Nanobody design against a DUF1330 domain-containing protein

A methionine on a helix, with glutamates, an isoleucine and a lysine around it, marked the site on this target, a DUF1330 domain-containing protein from Bacteroidota. The site extended over nearby strands and a helix bearing tyrosines. All structures and binding effects described here were computed, and none were measured.

Target sequence: MDDYIINVGKIEEWQMIKDIPSLDELFQRAKRVLVGGGTVALVREQRDGTSYRFEEFTNLDDFETYKRNVYKYLVE

Starting nanobody: QVQLVESGGGSVQAGGSLRLSCAASGVTSSIEFMGWFRQAPGKQREFVAAIRIAYGRTYYADSVKGRFTITRDNAKNTMYLQMDSLKPEDTAVYYCNALVPIDDDISEIYWGQGTQVTVSS

Predicted structure:
């Protein structure tokens, strides 16, 4: 079973340019993976092209807390 | 505490140019992005331009591509927005912002107080 991978560098990019539709689409897909019993993992991509995995979610409550933190600076 | 101070705003005629500056202070960790947003009266704040500091990659809203250029001066910890071919539609308060990762999964976004740009036809 493959994990659903979220690149937090991309999340930060979308936060900065206020690309809310892309954020909404990603979080909706991730939620569907969790509801289906899968795992959602966070990674950072380093300068040398390698990825560092630092967080995993297997339940909606923890993931919703992460989502809330991502969206909190997207309102005025 | 990270503080951002904008300068360079003012009034110009359509077709003119302005250069905005954003000086960052109180930075104890790496800034991942710096950027510019603007807000006209009665409108929502909208994205203008951003730069990813480590790689120098730039991002622009479609409405400003080819007219605005974002640059950085790492020696002065300062970001610039060169605004050319200005239109009355560019009239707004311009805000500098910065995204600073404080944990692997948590980033803080800091905002300046804004500088007014007015473009007369």
């Amino acid at each position: 079973m493959d994990d659903y991978i979220i690149n937090v560098g991309k999340i930060e990019e979308w936060q900065m340019i206020k690309d809310i539709p892309s954020l909404d689409e990603l979080f909706q897909r991730a939620k569907r993976v969790l509801v289906g019993g899968g795992t959602v993992a966070l990674v950072r991509e380093q300068r040398d092209g390698t990825s560092y995995r630092f967080e995993e979610f297997t339940n909606l409550d923890d993931f919703e807390t992460y989502k809330r933190n991502v969206y909190k600076y997207l309102v005025e | 505490q990270v503080q951002l101070v904008e300068s360079g705003g003012g009034s110009v005629q359509a077709g003119g140019s302005l250069r905005l500056s954003c000086a960052a202070s109180g930075v104890t960790s790496s800034i991942e992005f710096m950027g510019w947003f603007r807000q006209a009266p009665g409108k929502q704040r909208e994205f203008v331009a951003a730069i990813r500091i480590a790689y120098g990659r730039t991002y622009y809203a479609d409405s400003v591509k080819g007219r605005f250029t974002i640059t950085r001066d790492n020696a002065k910890n300062t970001m610039y927005l060169q605004m050319d071919s200005l239109k009355p539609e560019d009239t707004a308060v311009y805000y500098c912002n910065a995204l600073v990762p404080i944990d692997d999964d948590i980033s803080e976004i800091y905002w300046g107080q804004g500088t007014q740009v007015t473009v007369s036809s």

In the starting model, the binder's Phe33, Asn97 and Leu99 surrounded that methionine, target Met16, while CDR3 reached across to target Arg44, Phe54, Tyr66 and Tyr73. Each mutant was built on, and compared with, the best design so far, called the reference. All changes were in the binder.

With the starting design as the reference, Asn97→Ser + Pro101→Thr + Ile109→Leu kept predicted affinity near baseline. Within CDR3, the shorter Ser97 only grazed target Met16, where asparagine had rested against it. Thr101 hydrogen-bonded to target Glu12, which proline had hardly reached, and Leu109 kept isoleucine's contact with target Tyr73. A small loss and gain may have cancelled, and the changes were not kept.

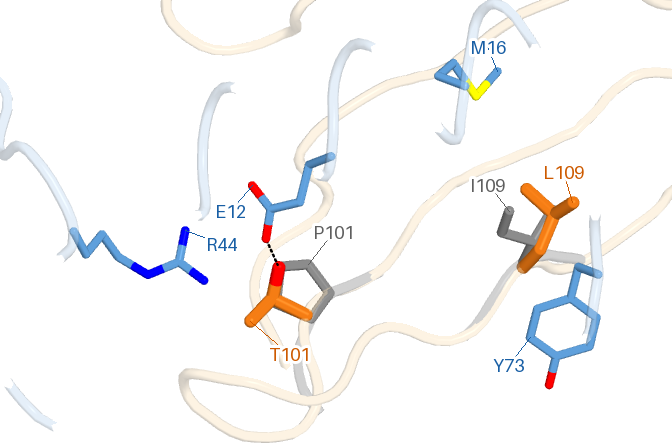
Ile109→Leu and Pro101→Thr near target Glu12, Met16, Arg44 and Tyr73, with old side chains gray, new ones orange and target residues blue. In every panel, a dashed line is a polar contact in that particular model; only those that persist from model to model count as bonds in the text.

The Asn97→Pro mutant was predicted to bind far worse. Asparagine had touched target Met16 from the base of CDR3, and with proline the binder could not be placed reliably. Proline restricts the backbone and lacks an amide hydrogen, which this version of the loop may have tolerated poorly. Asn97 stayed.

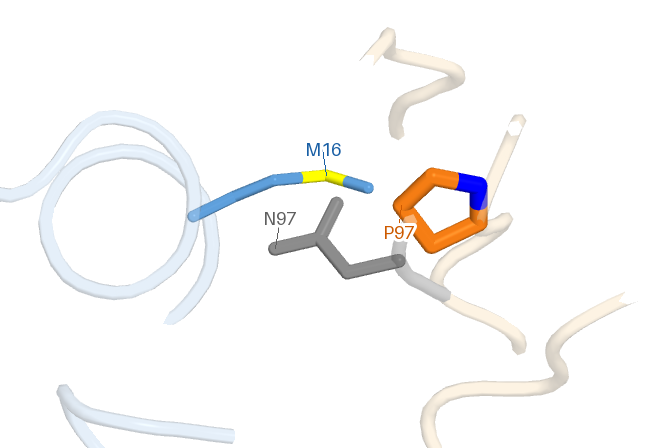
Asn97→Pro beside target Met16.

Under Glu108→Val, the modelled interface became neither clearly stronger nor weaker. This CDR3 glutamate had both lain against target Tyr73 and hydrogen-bonded to it. Valine kept the packing without the bond, suggesting that the bond contributed little. The reference retained Glu108.

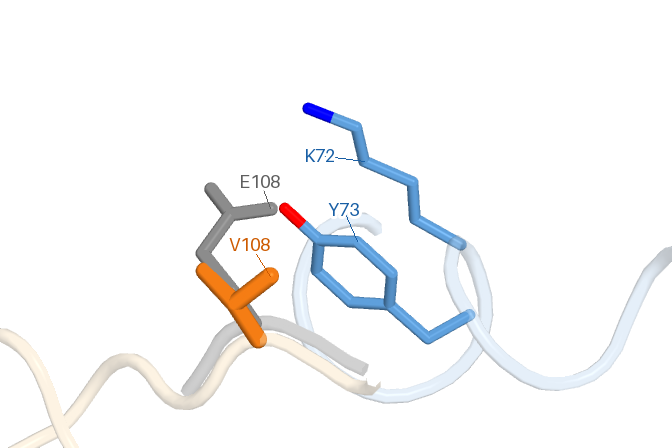
Glu108→Val near target Lys72 and Tyr73.

For Tyr55→Leu + Leu99→Val + Pro101→Tyr, the prediction was much weaker binding. Tyr55 in CDR2 had leaned on target Arg47, while in CDR3 Leu99 had covered target Glu12 and Met16 and Pro101 had skimmed target Glu12 and Arg44. No dependable arrangement emerged for the mutant. Shortening Leu99 or crowding position 101 could have been responsible, but the effects were inseparable, and all were dropped.

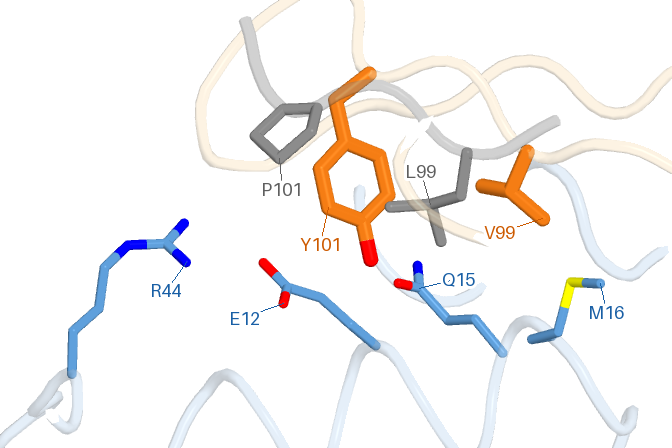
Leu99→Val and Pro101→Tyr with target Glu12, Gln15, Met16 and Arg44.

Predicted binding with Asp104→Arg + Ile106→Pro + Ile109→Val worsened. In CDR3, Asp104 had made a backbone hydrogen bond with target Arg44 and touched target Phe54, Ile106 had brushed target Asn69, and Ile109 had met target Tyr73. The mutant's contacts were uncertain. A positive charge near target Arg44, or a proline stiffening the loop, were plausible causes. The reference stood.

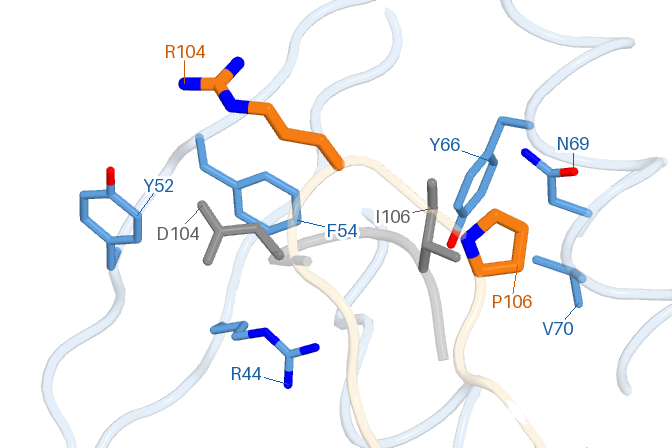
Asp104→Arg and Ile106→Pro, overlaid on the earlier design's pose, near target Arg44, Phe54 and Asn69.

Against the reference, Tyr59→Asp sharply lowered predicted affinity and was discarded. The CDR2 tyrosine had hydrogen-bonded to target Glu13 and lain across both that residue and target Ile17. The mutant had no reliable placement, but the likely problem was that aspartate removed the ring and brought a negative charge toward a glutamate.

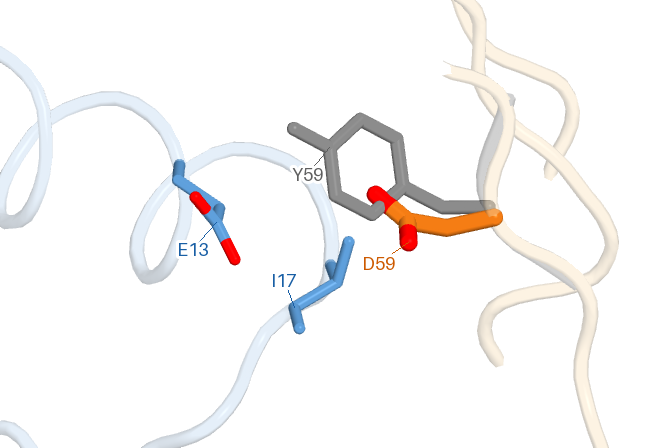
Tyr59→Asp, overlaid on the earlier design's pose, with target Glu13 and Ile17.

The Tyr59→Val + Asp104→Gln + Ile109→Leu mutant was expected to bind far worse, and its position on the target was unresolved. Valine could not reproduce tyrosine's hydrogen bond to target Glu13, and glutamine lengthened a side chain that had sat against target Phe54. Leu109 had appeared earlier without evident harm, so suspicion fell on the other changes, though neither was isolated. None was kept.

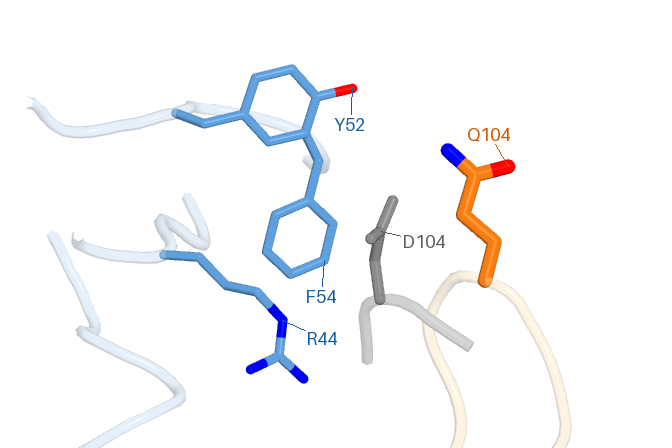
Asp104→Gln, overlaid on the earlier design's pose, near target Arg44, Tyr52 and Phe54.

Under Asn97→Asp + Asp105→Trp + Ile106→Phe, the modelled interface became stronger, and this mutant became the reference. Binder Asp105 had touched target Phe54 and Tyr66 but held its negative charge near target Glu55. Tryptophan kept the aromatic contacts and also packed against and hydrogen-bonded to that glutamate. Binder Phe106 settled on target Tyr66 and Asn69, where isoleucine had made only a glancing contact, and Asp97 stayed on target Met16. Elsewhere, binder Asp104 gained contact with target Tyr52, and binder Arg52 lost its salt bridge to target Glu12. Less repulsion and more buried aromatic surface probably outweighed that loss.

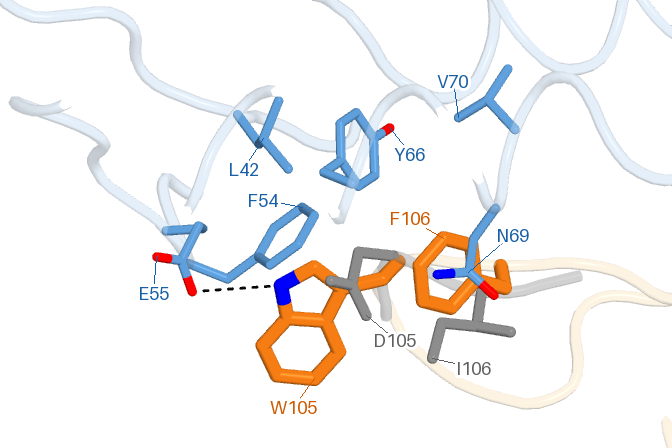
Asp105→Trp and Ile106→Phe among target Phe54, Glu55, Tyr66 and Asn69.

For Phe33→Tyr, the prediction was much poorer binding. The CDR1 ring still touched target Glu12, Glu13 and Met16, but binder Trp105 lost its hydrogen bond to target Glu55 and its contact with target Tyr66. The local contacts did not explain the drop, though accommodating the added hydroxyl may have shifted the binder. Phe33 stayed.

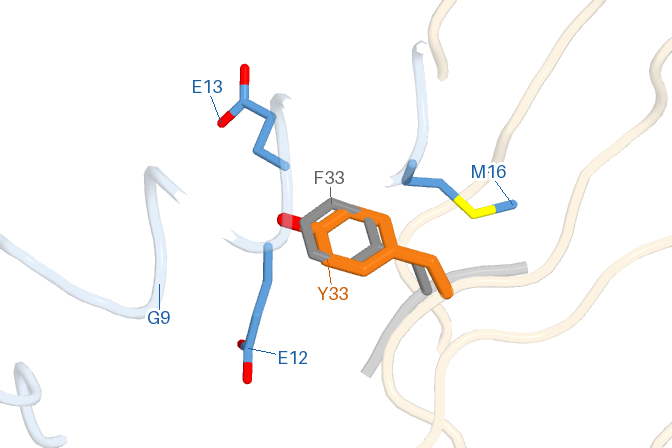
Phe33→Tyr beside target Gly9, Glu12, Glu13 and Met16.

Computed binding with Leu99→Glu + Ser107→Asp + Ile109→Trp worsened greatly, and no trustworthy complex was obtained. Binder Leu99 had covered target Glu12 and Met16, and Ser107 had hydrogen-bonded to the same glutamate, so the new carboxylates probably met repulsion. Tryptophan also added bulk where isoleucine had touched target Tyr73. The reference was unchanged.

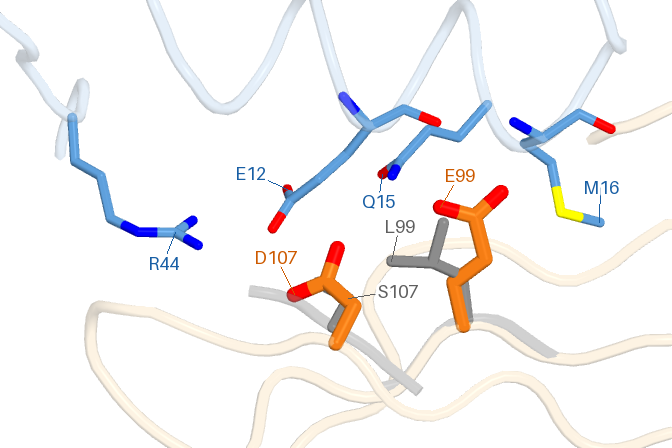
Leu99→Glu and Ser107→Asp, overlaid on the earlier design's pose, near target Glu12, Gln15 and Met16.

Relative to the reference, Gly35→Tyr + Asp97→Arg + Leu99→Trp lowered predicted affinity steeply. Gly35 in CDR1 had just reached target Met16, and Asp97 and Leu99 in CDR3 had pressed against it. Every replacement was larger, so together they may have filled the space the methionine needed. The mutant could not be positioned with confidence and was set aside.

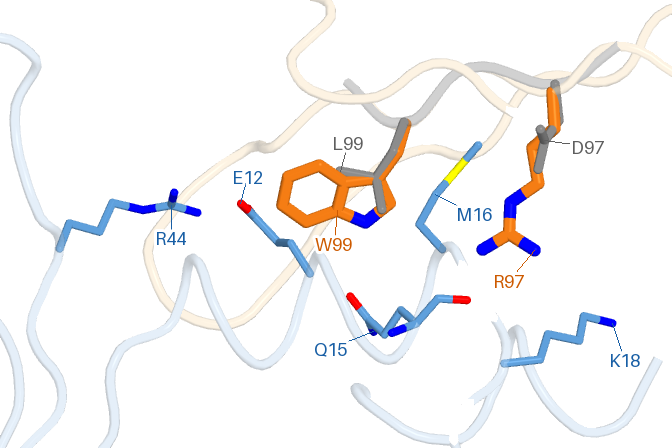
Leu99→Trp and Asp97→Arg, overlaid on the earlier design's pose, near target Glu12, Met16 and Lys18.

The Phe106→Leu mutant was predicted to bind far worse. Leucine still touched target Tyr66 and Asn69, but its CDR3 neighbours rearranged: Asp104 lost its packing with target Tyr52, and Trp105 lost its hydrogen bond to target Glu55 while picking up target Leu42. The phenyl ring seemed to support the surrounding loop in a way that a smaller aliphatic group could not, and it was retained.

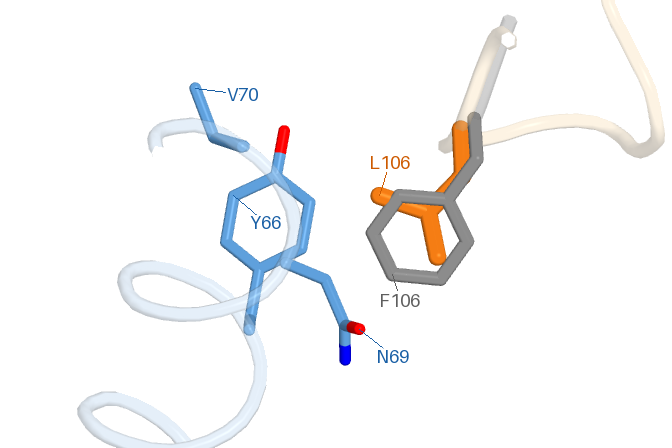
Phe106→Leu with target Tyr66, Asn69 and Val70.

Under Trp105→Asp, the modelled interface became far weaker. Restoring the original aspartate preserved contact with target Phe54 and Tyr66, but replaced the packing and hydrogen bond at target Glu55 with neighbouring negative charges. This reversal isolated position 105 and showed that tryptophan mattered in its own right in this background. Trp105 stayed.

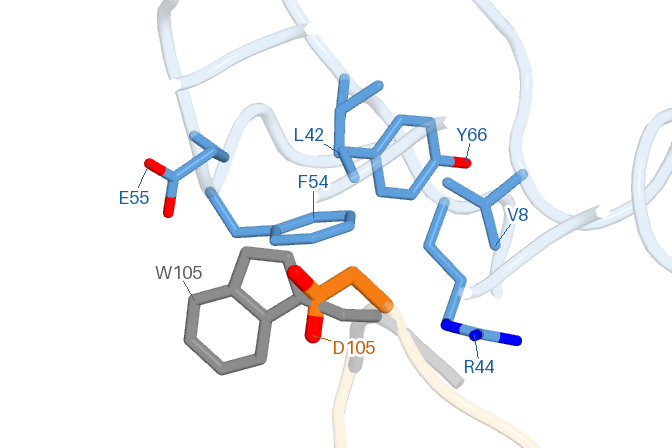
Trp105→Asp near target Leu42, Phe54, Glu55 and Tyr66.

For Asp97→Pro + Ser107→Ala + Ile109→Arg, the prediction was better binding, and all the changes entered the reference. Binder Arg109 left isoleucine's partner, target Tyr73, and hydrogen-bonded to the backbone of target Gln15, Met16 and Leu74, despite the nearby positive charge of target Lys18. Ala107 traded serine's hydrogen bond for packing on target Glu12, and Pro97 remained against target Met16. Binder Phe106 gained contact with target Tyr73 as binder Glu108 lost its hydrogen bond there, and binder Glu32 no longer sat close to the like charge of target Glu12. Proline at 97 had fared badly in the starting design, so its effect apparently depended on the surrounding sequence.

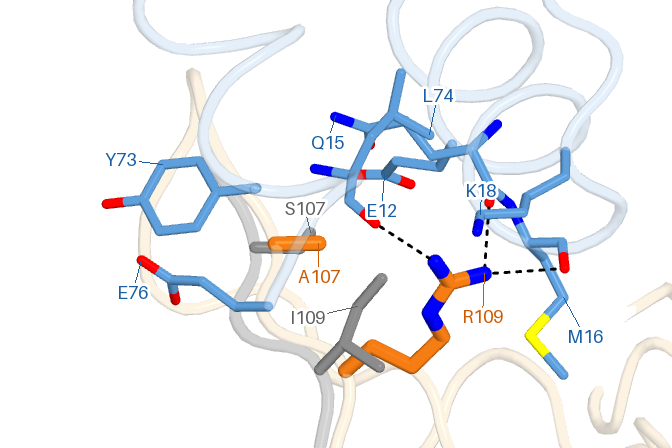
Ile109→Arg and Ser107→Ala among target Glu12, Gln15, Met16, Lys18, Tyr73 and Leu74.

Predicted binding with Phe33→Tyr + Ala50→Glu + Arg109→His worsened severely, leaving no dependable model of the contacts. Tyr33 had already been unfavorable alone. Glutamate put a charge where Ala50 in CDR2 had touched target Met16, and histidine was probably too short for arginine's bonds to the target backbone. Any of these could have contributed, and none was carried forward.

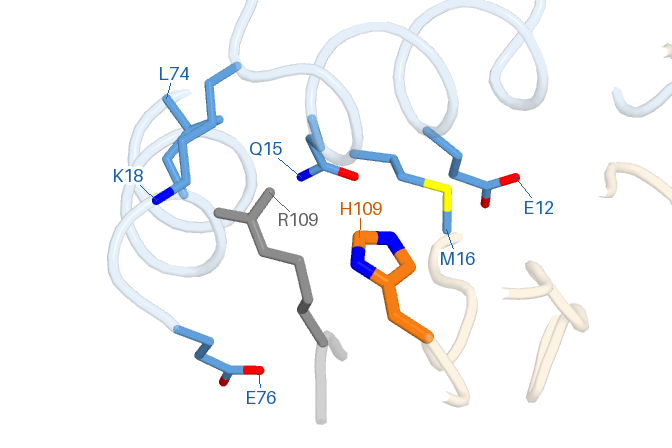
Arg109→His near target Gln15, Met16, Lys18 and Leu74.

With the reference as baseline, Phe106→Asp greatly lowered predicted affinity. The ring had spanned target Tyr66, Asn69, Val70 and Tyr73, whereas aspartate only hydrogen-bonded to target Asn69. Binder Leu99 lost target Met16, and binder Asp103 and Trp105 lost hydrogen bonds to target Arg44 and Glu55, respectively. Binder Glu32 again approached target Glu12, and new contacts between binder Arg52 and target Gly9 did not compensate. As with leucine, removing the ring appeared to unsettle the wider interface, so Phe106 stayed.

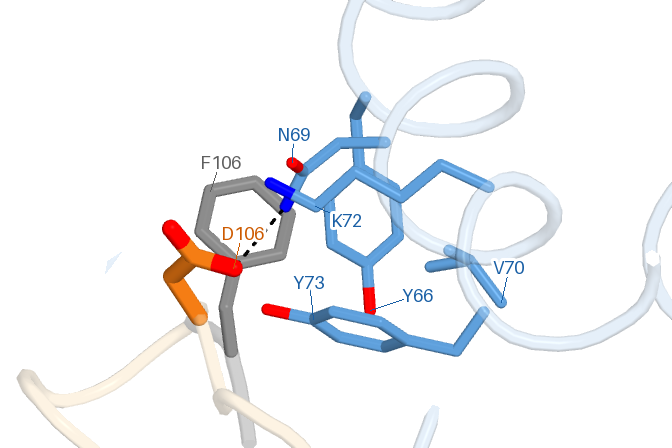
Phe106→Asp beside target Tyr66, Asn69, Val70 and Tyr73.

The Arg109→Phe mutant was predicted to bind better and became the reference. Phenylalanine gave up arginine's hydrogen bonds to the target backbone, lay against target Gln15 and Met16, and removed the positive charge near target Lys18. Neutral packing seemed to suit this spot better than polar bonds that came with repulsion.

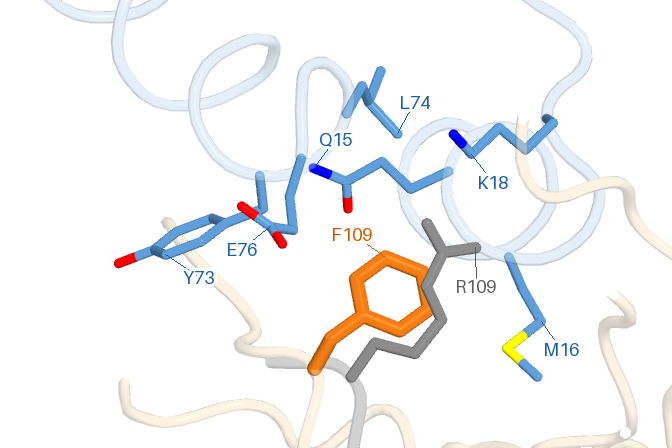
Arg109→Phe with target Gln15, Met16, Lys18 and Leu74.

Under Phe33→Ile + Asp104→Asn + Trp105→Asp, the modelled interface became much weaker. Binder Ile33 kept target Glu13 and Met16 but lost Glu12. Binder Asn104 kept target Arg44 and Phe54 but lost its hydrogen bond and packing with Tyr52. Binder Asp105 lost target Phe54 and Tyr66 and faced the like charge of Glu55. Binder Ala50 and Leu99 also came away from target Met16, although binder Tyr55 and Pro101 gained contacts with target Glu45 and Arg44, respectively. Trp105→Asp had been costly alone and probably explained part of the decline. The changes were rejected.

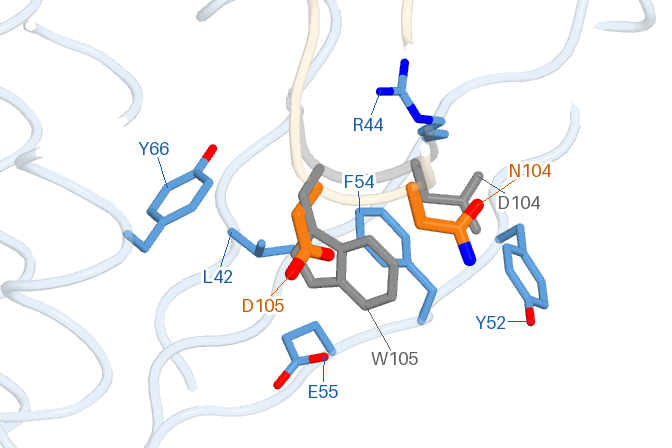
Trp105→Asp and Asp104→Asn near target Arg44, Tyr52, Phe54, Glu55 and Tyr66.

The best design overall differed from the start by Asn97→Pro + Asp105→Trp + Ile106→Phe + Ser107→Ala + Ile109→Phe, all in CDR3. It was predicted to bind far better than the starting nanobody, and its interface was modelled with confidence.

Final nanobody: QVQLVESGGGSVQAGGSLRLSCAASGVTSSIEFMGWFRQAPGKQREFVAAIRIAYGRTYYADSVKGRFTITRDNAKNTMYLQMDSLKPEDTAVYYCPALVPIDDWFAEFYWGQGTQVTVSS

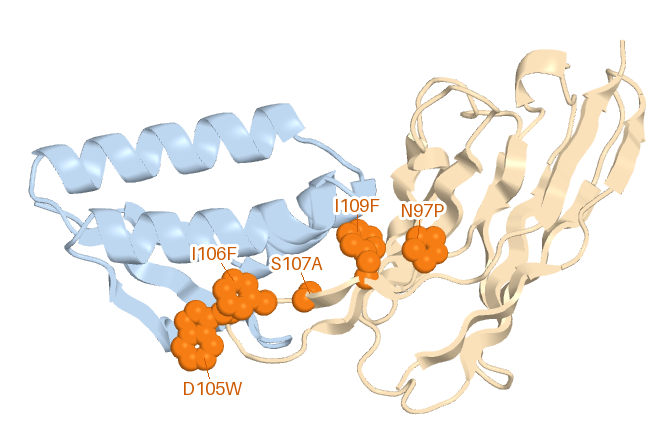
The whole final complex, with the target pale blue, the binder pale orange and side chains that differ from the start as orange spheres.

The predictions favored aromatic side chains in CDR3, each supported by a single-change comparison. Binder position 105 preferred tryptophan, lying against target Phe54 and Tyr66 and hydrogen-bonding to target Glu55. Position 106 preferred phenylalanine on target Tyr66 and Asn69, and position 109 preferred phenylalanine to arginine beside target Gln15 and Met16.

Around target Met16, the favored arrangement was a nonpolar cradle of binder Phe33, Phe37, Ala50 and Leu99, with binder Tyr59 over target Glu13 and Ile17. Binder Asp103 and Asp104 held target Arg44 through backbone hydrogen bonds. Of these residues, only Phe33 and Tyr59 were tested alone. Binder position 108 tolerated valine, while proline at 97 depended on context.

The predictions argued against acidic side chains at binder positions 59, 105 and 106, a hydroxyl on Phe33, and leucine in place of Phe106. Less directly, they also disfavored new negative charges facing target Glu12 and combined bulk at binder positions 35, 97 and 99, where target Met16 appeared to need room.